The target is the SRCR domain of human scavenger receptor cysteine-rich type 1 protein M160.

Target sequence: LRLVDGNNSCSGRVEVKFQERWGTICDDGWNLNTAAVVCRQLGCPSSFISSGVVNSPAVLRPIWLDDILCQGNELALWNCRHRGWGNHDCSHNEDVTLTCY

Starting antibody Fv, numbered sequentially along each chain: VH: QVQLVQSGAEVKKPGASVKVSCKAFGYTFTRYFMHWVRQAPGQGLEWVGWITRKGRYTNYAQKFQGRVTMTRDTSISTAYMELSRLRSDDTAVYYCARFNNSYNSLDIWGQGTMVTVSS VL: DIQMTQSPSSVSASVGDRVTIACRASESIILGLNWYQQRPGKAPQLLIYANSRLQSGVPSRFSGSGSGTDFTLTINSLQPEDFATYYCQQFLGNVLTFGGGTKLEIK

The two are predicted to dock like this:
Amino acid sequence: LRLVDGNNSCSGRVEVKFQERWGTICDDGWNLNTAAVVCRQLGCPSSFISSGVVNSPAVLRPIWLDDILCQGNELALWNCRHRGWGNHDCSHNEDVTLTCY
Amino acid sequence: QVQLVQSGAEVKKPGASVKVSCKAFGYTFTRYFMHWVRQAPGQGLEWVGWITRKGRYTNYAQKFQGRVTMTRDTSISTAYMELSRLRSDDTAVYYCARFNNSYNSLDIWGQGTMVTVSS
Amino acid sequence: DIQMTQSPSSVSASVGDRVTIACRASESIILGLNWYQQRPGKAPQLLIYANSRLQSGVPSRFSGSGSGTDFTLTINSLQPEDFATYYCQQFLGNVLTFGGGTKLEIK
């Protein structure tokens, strides 16, 4: 799990590593409850969270997670409900970004 | 202009069902969750539930579990809420509201649909 | 579920007054608190989001503040159109919760 292409280590596009490859997360089921799990898992501040989407030209990366729905208390992002790794109906113009404050 | 337009008022008898529609205009329907909120006469706002952007998942308030079904038809930009086994305390105005997931806010509201349950 | 308690439940005030409405959560609100205005016979409208940010078109006499469990909405120099019911709202655990509302009436 990492944030990339942001202003610091606690901001940017959300990426998760699966089977030795970094991939992105689609926003279809995404909400701030899920964003809070990411901020906490990374050891980032979470007093306020801003989340959105980016049109990523990273066509060489898979989209690993879609319809990810966390309660907010999970220890890791991949413990939340989701469609299974690599299952999505998205494109890279729906890649999730966030900033942990 | 961005707006949500709801179906008209309904009068129902106890035990019946009602289905309220909510048509979206002026924004990309599939980029937002839809919430439903009701308000009984003289009372506060009560959350009923939500449906995800493409309609794959729903979550309902505990008191409505088993009686409410939320759906959406992305081809006509319309969300629906169906409430079954109506009783007199279901008399309320039912609102649809667009959920902005960047701030967890209801930023656009429909005009409301009055549902009256009386014998 | 997180309980949202608003106080007072009603307040009477005059045009030009300053009014403060409180919202208290049973748990810390880390994903932002929002405020809505509902004029009589109308749908609610988003007034403030993310604790303190004004929705587009909202006059600057409205302000929001607070963090953690304690939040306030302040209206400086009340206008006739501000007599309405105000609700706070949060969304943690995939459950949306409103406060009970504060009715602001003309004195």

All structures and binding changes here are computed from predicted interfaces, not measured.

## Step 1: heavy 57

Consider Y to F at heavy position 57, in CDR-H2. The starting antibody cannot be placed reliably on the target, so the tyrosine's partners are unknown. Does the replacement raise, lower or preserve binding?

It roughly preserves predicted binding, and the start remains the parent sequence, the best design so far. Phenylalanine keeps the ring and drops the hydroxyl, which seems to matter little here.

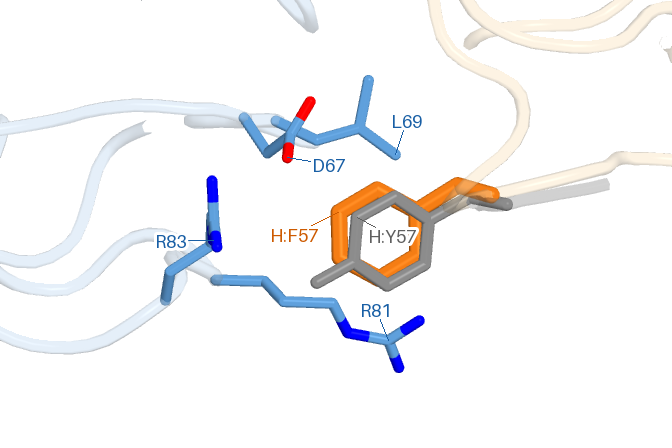
Heavy Y to F at position 57, with the old side chain in gray, the new one in orange and target D67, L69, R81 and R83 in blue. The close-ups each come from a single predicted structure, whose polar contacts are dashed; the description keeps to bonds found in a majority of the models.

## Step 2: heavy 53

Heavy R53, in CDR-H2, has no assigned partners either. What is R to K at position 53 likely to do to binding?

It is predicted to diminish it, so arginine stays. Both residues are positive, which suggests that arginine's reach or forked tip matters.

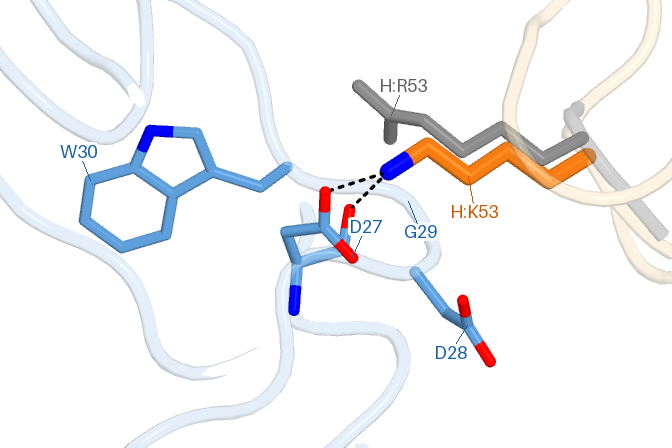
Heavy R to K at position 53, with target D27, D28, G29 and W30.

## Step 3: light 93

If G to N at light position 93 is made, at a CDR-L3 site with unknown contacts, does the antibody lose grip on the target?

Yes, its modelled grip loosens, and the replacement is dropped. Glycine gives a loop unusual freedom, but without a dependable structure the cause remains open.

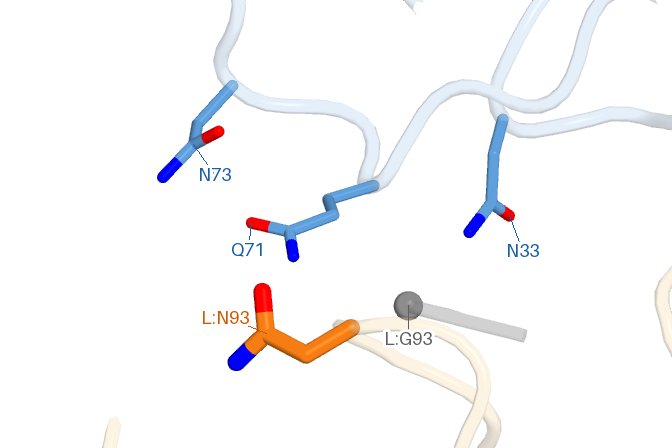
Light G to N at position 93, with target N33, Q71 and N73.

## Step 4: light 31 and 93

The light chain takes L to S at position 31, in CDR-L1, and G to T at position 93. Neither old residue has known partners. Can you determine whether binding rises?

Predicted binding falls, and neither is kept. Losing a hydrophobic side chain or adding a branched one in place of glycine could each be responsible.

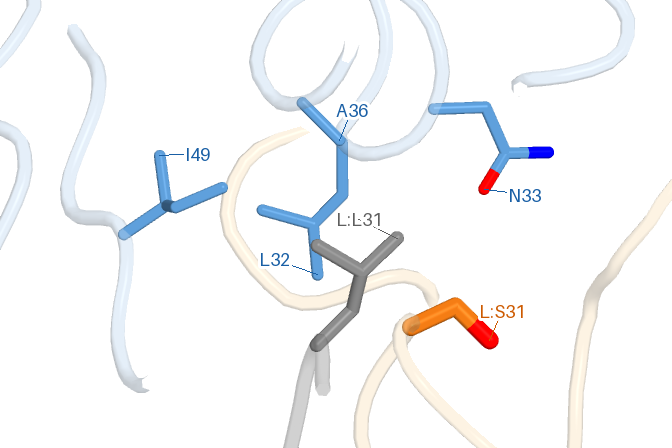
Light L to S at position 31, with target L32, N33, A36 and I49.

## Step 5: heavy 104 and light 30

Only variants that improve binding earn a place. Does N to L at heavy position 104 (CDR-H3) with I to Q at light position 30 (CDR-L1), both sites of unresolved contact, qualify?

It does not, as computed binding goes down. One site loses an amide and the other gains one, and their effects cannot be separated.

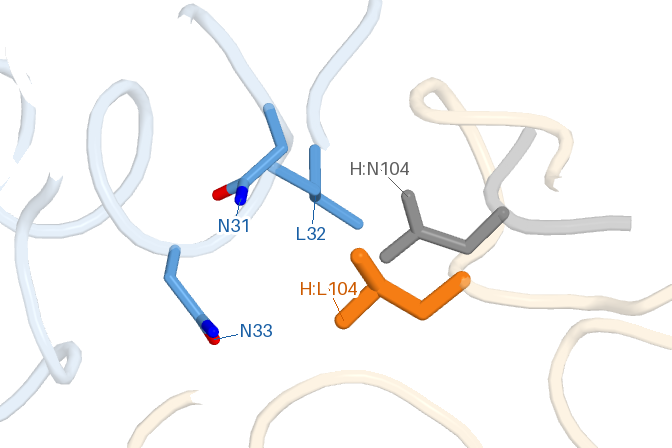
Heavy N to L at position 104, with target N31, L32 and N33.

## Step 6: heavy 103 and light 50

Consider Y to V at heavy position 103 (CDR-H3) with A to L at light position 50 (CDR-L2), again with no contacts to consult. Is binding raised, lowered or preserved?

It is lowered in the prediction, and the parent sequence stands. The lost ring or the added bulk might be the cause.

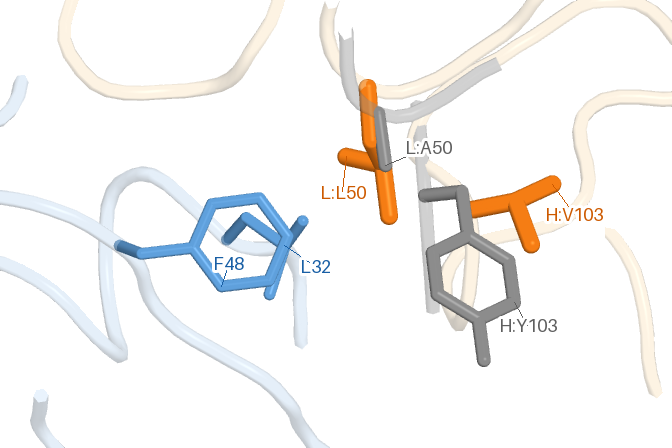
Heavy Y to V at position 103 and light A to L at position 50, with target L32 and F48.

## Step 7: heavy 50 and 102

What heavy W50 (CDR-H2) and S102 (CDR-H3) touch is uncertain. What are W to F at position 50 and S to F at position 102 likely to do together?

They are expected to weaken binding, and both are discarded. One side chain shrinks while the other grows, and neither can be blamed alone.

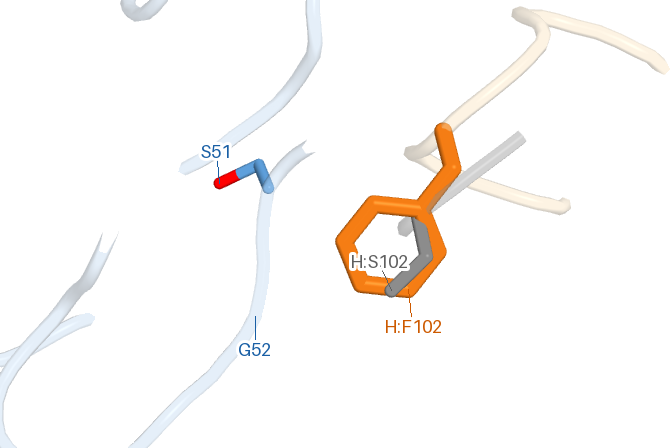
Heavy S to F at position 102, with target S51 and G52.

## Step 8: light 93

Light G93 still has no defined partners. With G to H at position 93, does the antibody lose grip?

No, its predicted grip stays about the same, and glycine is retained. Since histidine is tolerated, the loss with asparagine is unlikely to reflect a simple lack of room.

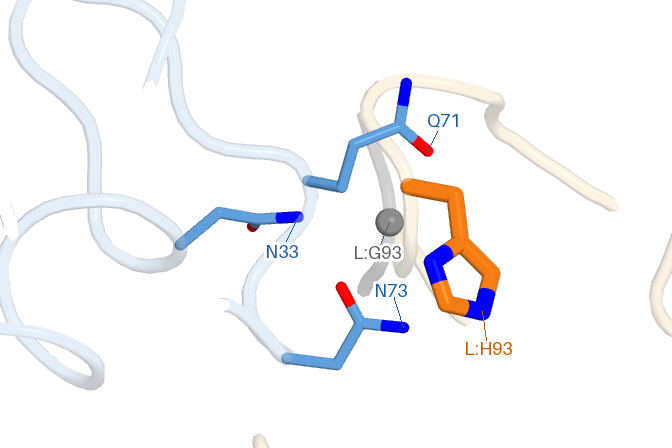
Light G to H at position 93, with target N33, Q71 and N73.

## Step 9: heavy 104

The contacts of heavy N104 remain unresolved. Does binding rise after N to V at position 104 alone?

No, computed binding falls, so asparagine stays. Its amide may form hydrogen bonds that valine cannot, a reading that also fits the leucine in step 5.

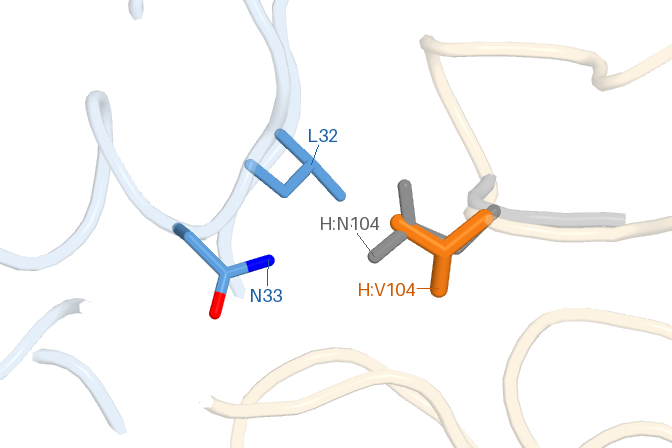
Heavy N to V at position 104, with target L32 and N33.

## Step 10: heavy 31

Suppose the budget covers only improvements. Does R to N at heavy position 31, a CDR-H1 site with unknown partners, qualify?

It does not, because predicted binding goes down. Asparagine is shorter and uncharged, so lost reach or charge is a plausible cause.

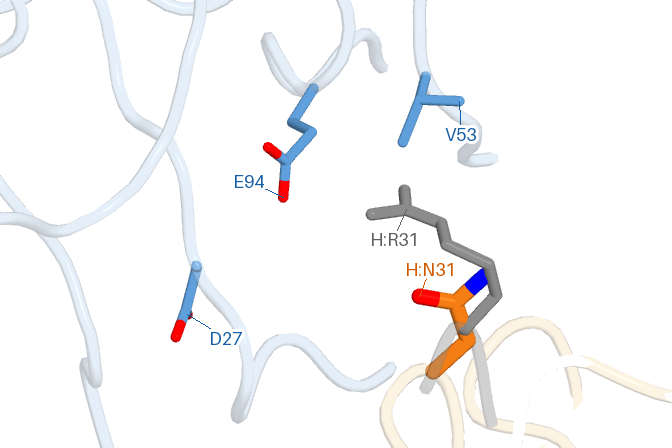
Heavy R to N at position 31, with target D27, V53 and E94.

## Step 11: light 31

Consider L to I at light position 31, where the CDR-L1 leucine has no established contacts. Does it raise, lower or preserve binding?

It raises predicted binding greatly, and this variant becomes the parent sequence. The antibody now has a credible placement, with light I31 against target L32, N33 and A36. Isoleucine branches nearer the backbone than leucine and may fit this partly helical patch better, though these contacts alone hardly explain so large a gain.

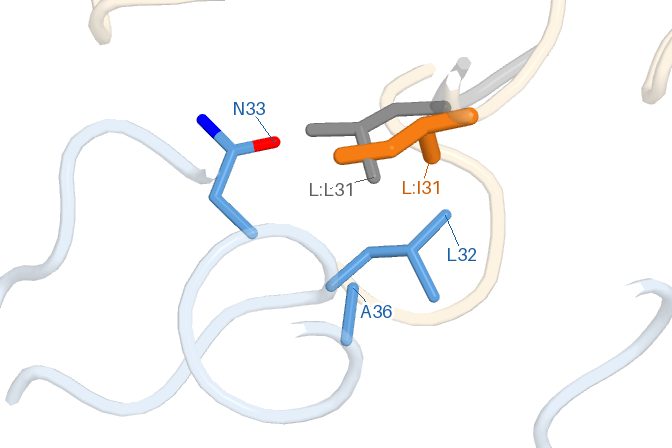
Light L to I at position 31, with the old antibody overlaid on the new placement beside target L32, N33 and A36.

## Step 12: heavy 105

Heavy S105, in CDR-H3, makes no lasting contact with the target. What is S to T at position 105 likely to do?

It is predicted to enhance binding slightly, and it is carried forward. Threonine finds no regular partner either, but light L92 now rests against target G72. The added methyl may act indirectly by adjusting the loops.

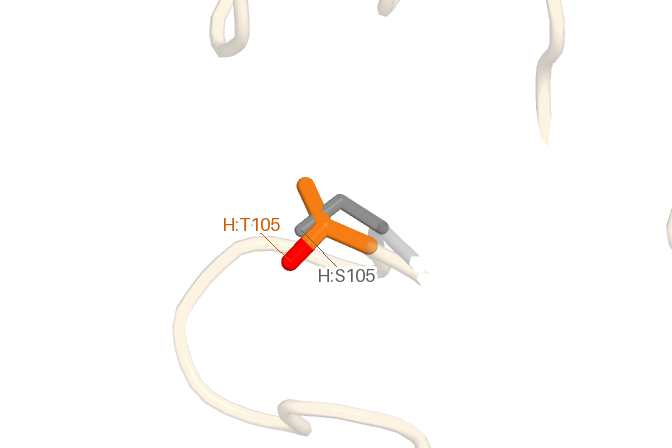
Heavy S to T at position 105, with no target residue near enough to draw.

## Step 13: heavy 53

Heavy R53 now lies against target D27 and D28 and hydrogen-bonds to their backbones and that of target W30. If R to K at position 53 is made in this parent sequence, does the grip loosen?

No, the modelled grip is about the same, and arginine stays. Lysine keeps the packing and the backbone bond to target D27, adding a salt bridge there. Heavy R31 and K54 gain bonds to the backbones of target N93 and D89 respectively, while light L92 eases off target G72. Gains may offset losses here. The same replacement costs predicted binding in step 2, so its effect appears to depend on context.

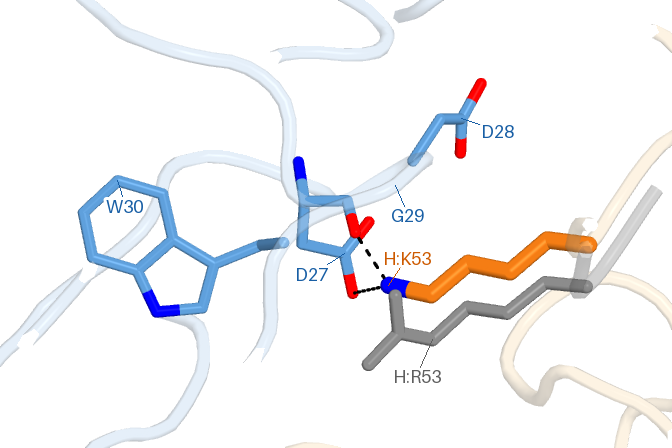
Heavy R to K at position 53, with target D27, D28, G29 and W30.

## Step 14: heavy 33 and 102

Heavy F33, in CDR-H1, rests on target G29, while heavy S102 only grazes target L32, I49 and S51. Does binding rise after F to Y at position 33 and S to Y at position 102?

Yes, predicted binding rises, and both enter the parent sequence. Heavy Y33 hydrogen-bonds to the backbone of target G29. Heavy Y102 hydrogen-bonds to target D27 and lies against W30, S51 and G52. Heavy R53 trades its bond to target W30 for a salt bridge with D27, and heavy K54 loses its packing against target D28 and its bridge to E94.

Tyrosine probably suits this surface by pairing a broad ring with a hydroxyl for polar partners, but neither replacement can take the credit alone.

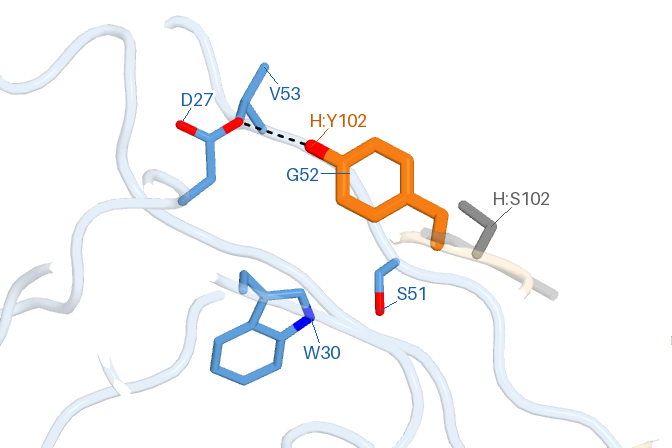
Heavy S to Y at position 102, with target D27, W30, S51, G52 and V53.

## Step 15: heavy 103 and light 94

Heavy Y103 leans on target F48. Light N94, in CDR-L3, hydrogen-bonds to target N31, N33 and the backbone of C70. If only improvements count, does Y to I at heavy position 103 with N to Y at light position 94 qualify?

It does not, since computed binding drops. Heavy I103 merely brushes target L32. Light Y94 bonds to the backbone of target L69 and covers L69, C70, Q71 and R81. Heavy R31 also gains a bridge to target E94, and light I30 and F91 meet target N73 and N33 respectively. These additions apparently cannot repay the lost aromatic packing and amide hydrogen bonds, though which loss matters more is unclear.

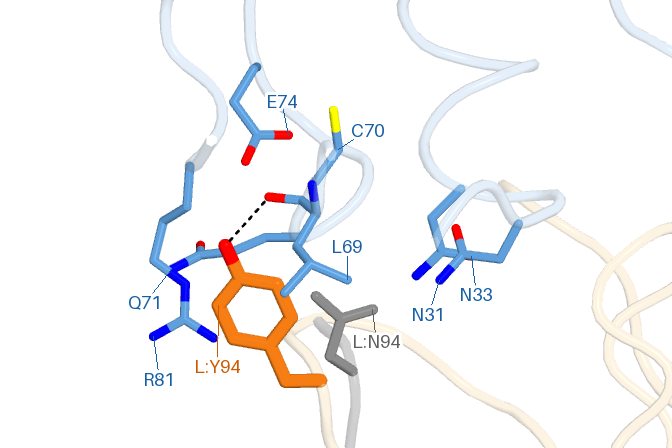
Light N to Y at position 94, with target N31, N33, L69, C70, Q71 and R81.

## Step 16: light 30

Consider I to S at light position 30, where the CDR-L1 isoleucine just skims target S46. Is binding raised, lowered or preserved?

It is raised in the model, and serine is kept. It has no persistent target contact, but heavy R31 gains a salt bridge with target E94. A small polar residue may suit a site with little to pack against, though the local contacts do not explain the gain.

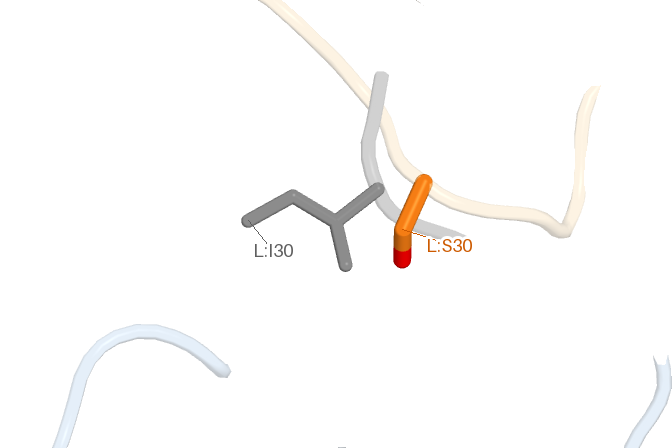
Light I to S at position 30, with no target residue near enough to draw.

## Step 17: heavy 56 and light 53

Heavy R56, in CDR-H2, forms salt bridges with target D67 and D89, close to the positive target R83. Light R53, in CDR-L2, rests on target F48. What are R to N at heavy position 56 and R to L at light position 53 likely to do?

They probably diminish predicted binding, and both arginines stay. Light L53 still meets target F48, but heavy N56 offers only a hydrogen bond to target D67. Heavy R31 loses its bridges to target D28 and E94, and heavy R53 its packing against D28. The lost charge pairs may outweigh any relief from repulsion, although neither replacement is tested alone.

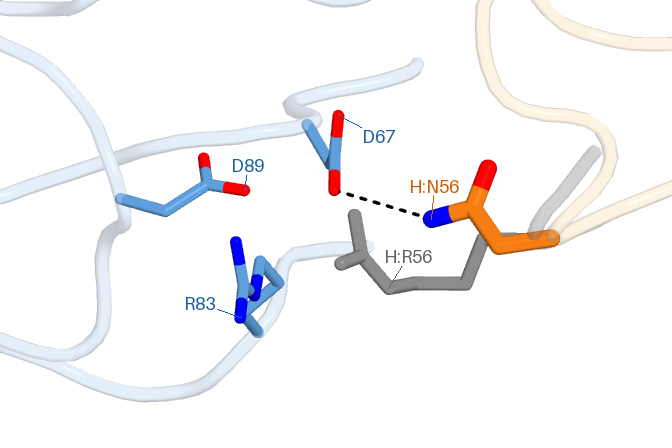
Heavy R to N at position 56, with target D67, R83 and D89.

## Step 18: light 92

Light L92, in CDR-L3, makes glancing contact with target N33, Q71 and G72. If L to H at position 92 is made, does the antibody lose grip?

Yes, its predicted grip loosens, so leucine stays. Histidine grazes the same residues. Elsewhere, heavy R31 loses its bridges to target D28 and E94, light I31 shifts from target S47 to F48, and heavy Y57 meets target L69. The cost may therefore come from a shift across the interface.

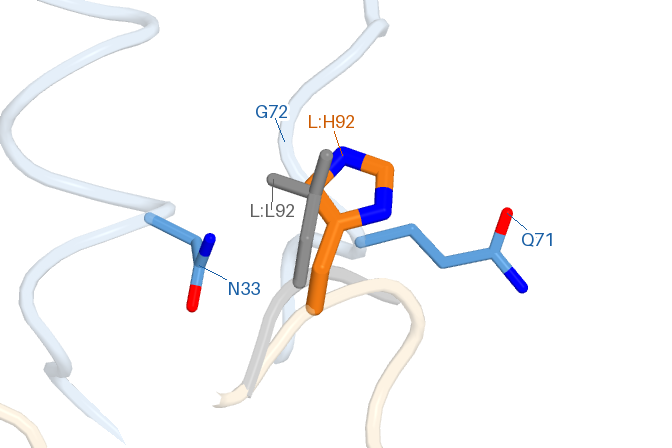
Light L to H at position 92, with target N33, Q71 and G72.

## What the target favors

The best design comes from step 16 and is predicted to bind far better than the start. Its light chain carries I to S at position 30 and L to I at position 31. Its heavy chain carries F to Y at position 33, S to Y at position 102 and S to T at position 105.

Final sequence: VH: QVQLVQSGAEVKKPGASVKVSCKAFGYTFTRYYMHWVRQAPGQGLEWVGWITRKGRYTNYAQKFQGRVTMTRDTSISTAYMELSRLRSDDTAVYYCARFNNYYNTLDIWGQGTMVTVSS VL: DIQMTQSPSSVSASVGDRVTIACRASESISIGLNWYQQRPGKAPQLLIYANSRLQSGVPSRFSGSGSGTDFTLTINSLQPEDFATYYCQQFLGNVLTFGGGTKLEIK

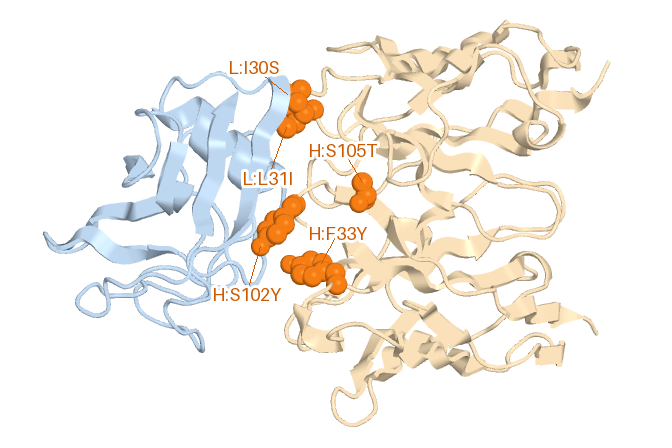
The whole final complex, with the target pale blue, the antibody pale orange and side chains that differ from the start as orange spheres.

In this confidently modelled interface, the predictions favor long, positive side chains facing the target's acidic loops. Heavy R31, R53, K54 and R56 between them pair with target D27, D28, D67, D89 and E94.

For packing, they favor isoleucine at light position 31, the source of the largest gain, which ends up against target L32, S47 and I49. Aromatic rings suit the heavy chain, with Y33 on target G29, Y102 on target W30, S51 and G52, Y103 on target F48, and W50 on target L69. Around target W30 to N33, they favor the hydrogen-bonding amides of heavy N101, heavy N104 and light N94. Away from direct contact, they prefer serine at light position 30 and, slightly, threonine at heavy position 105.

The predictions disfavor asparagine at heavy position 31 or light position 93, valine at heavy position 104 and histidine at light position 92. Less certainly, paired replacements argue against giving up the charge of heavy R56, the ring of heavy Y103 or the amide of light N94, even when new contacts appear in exchange.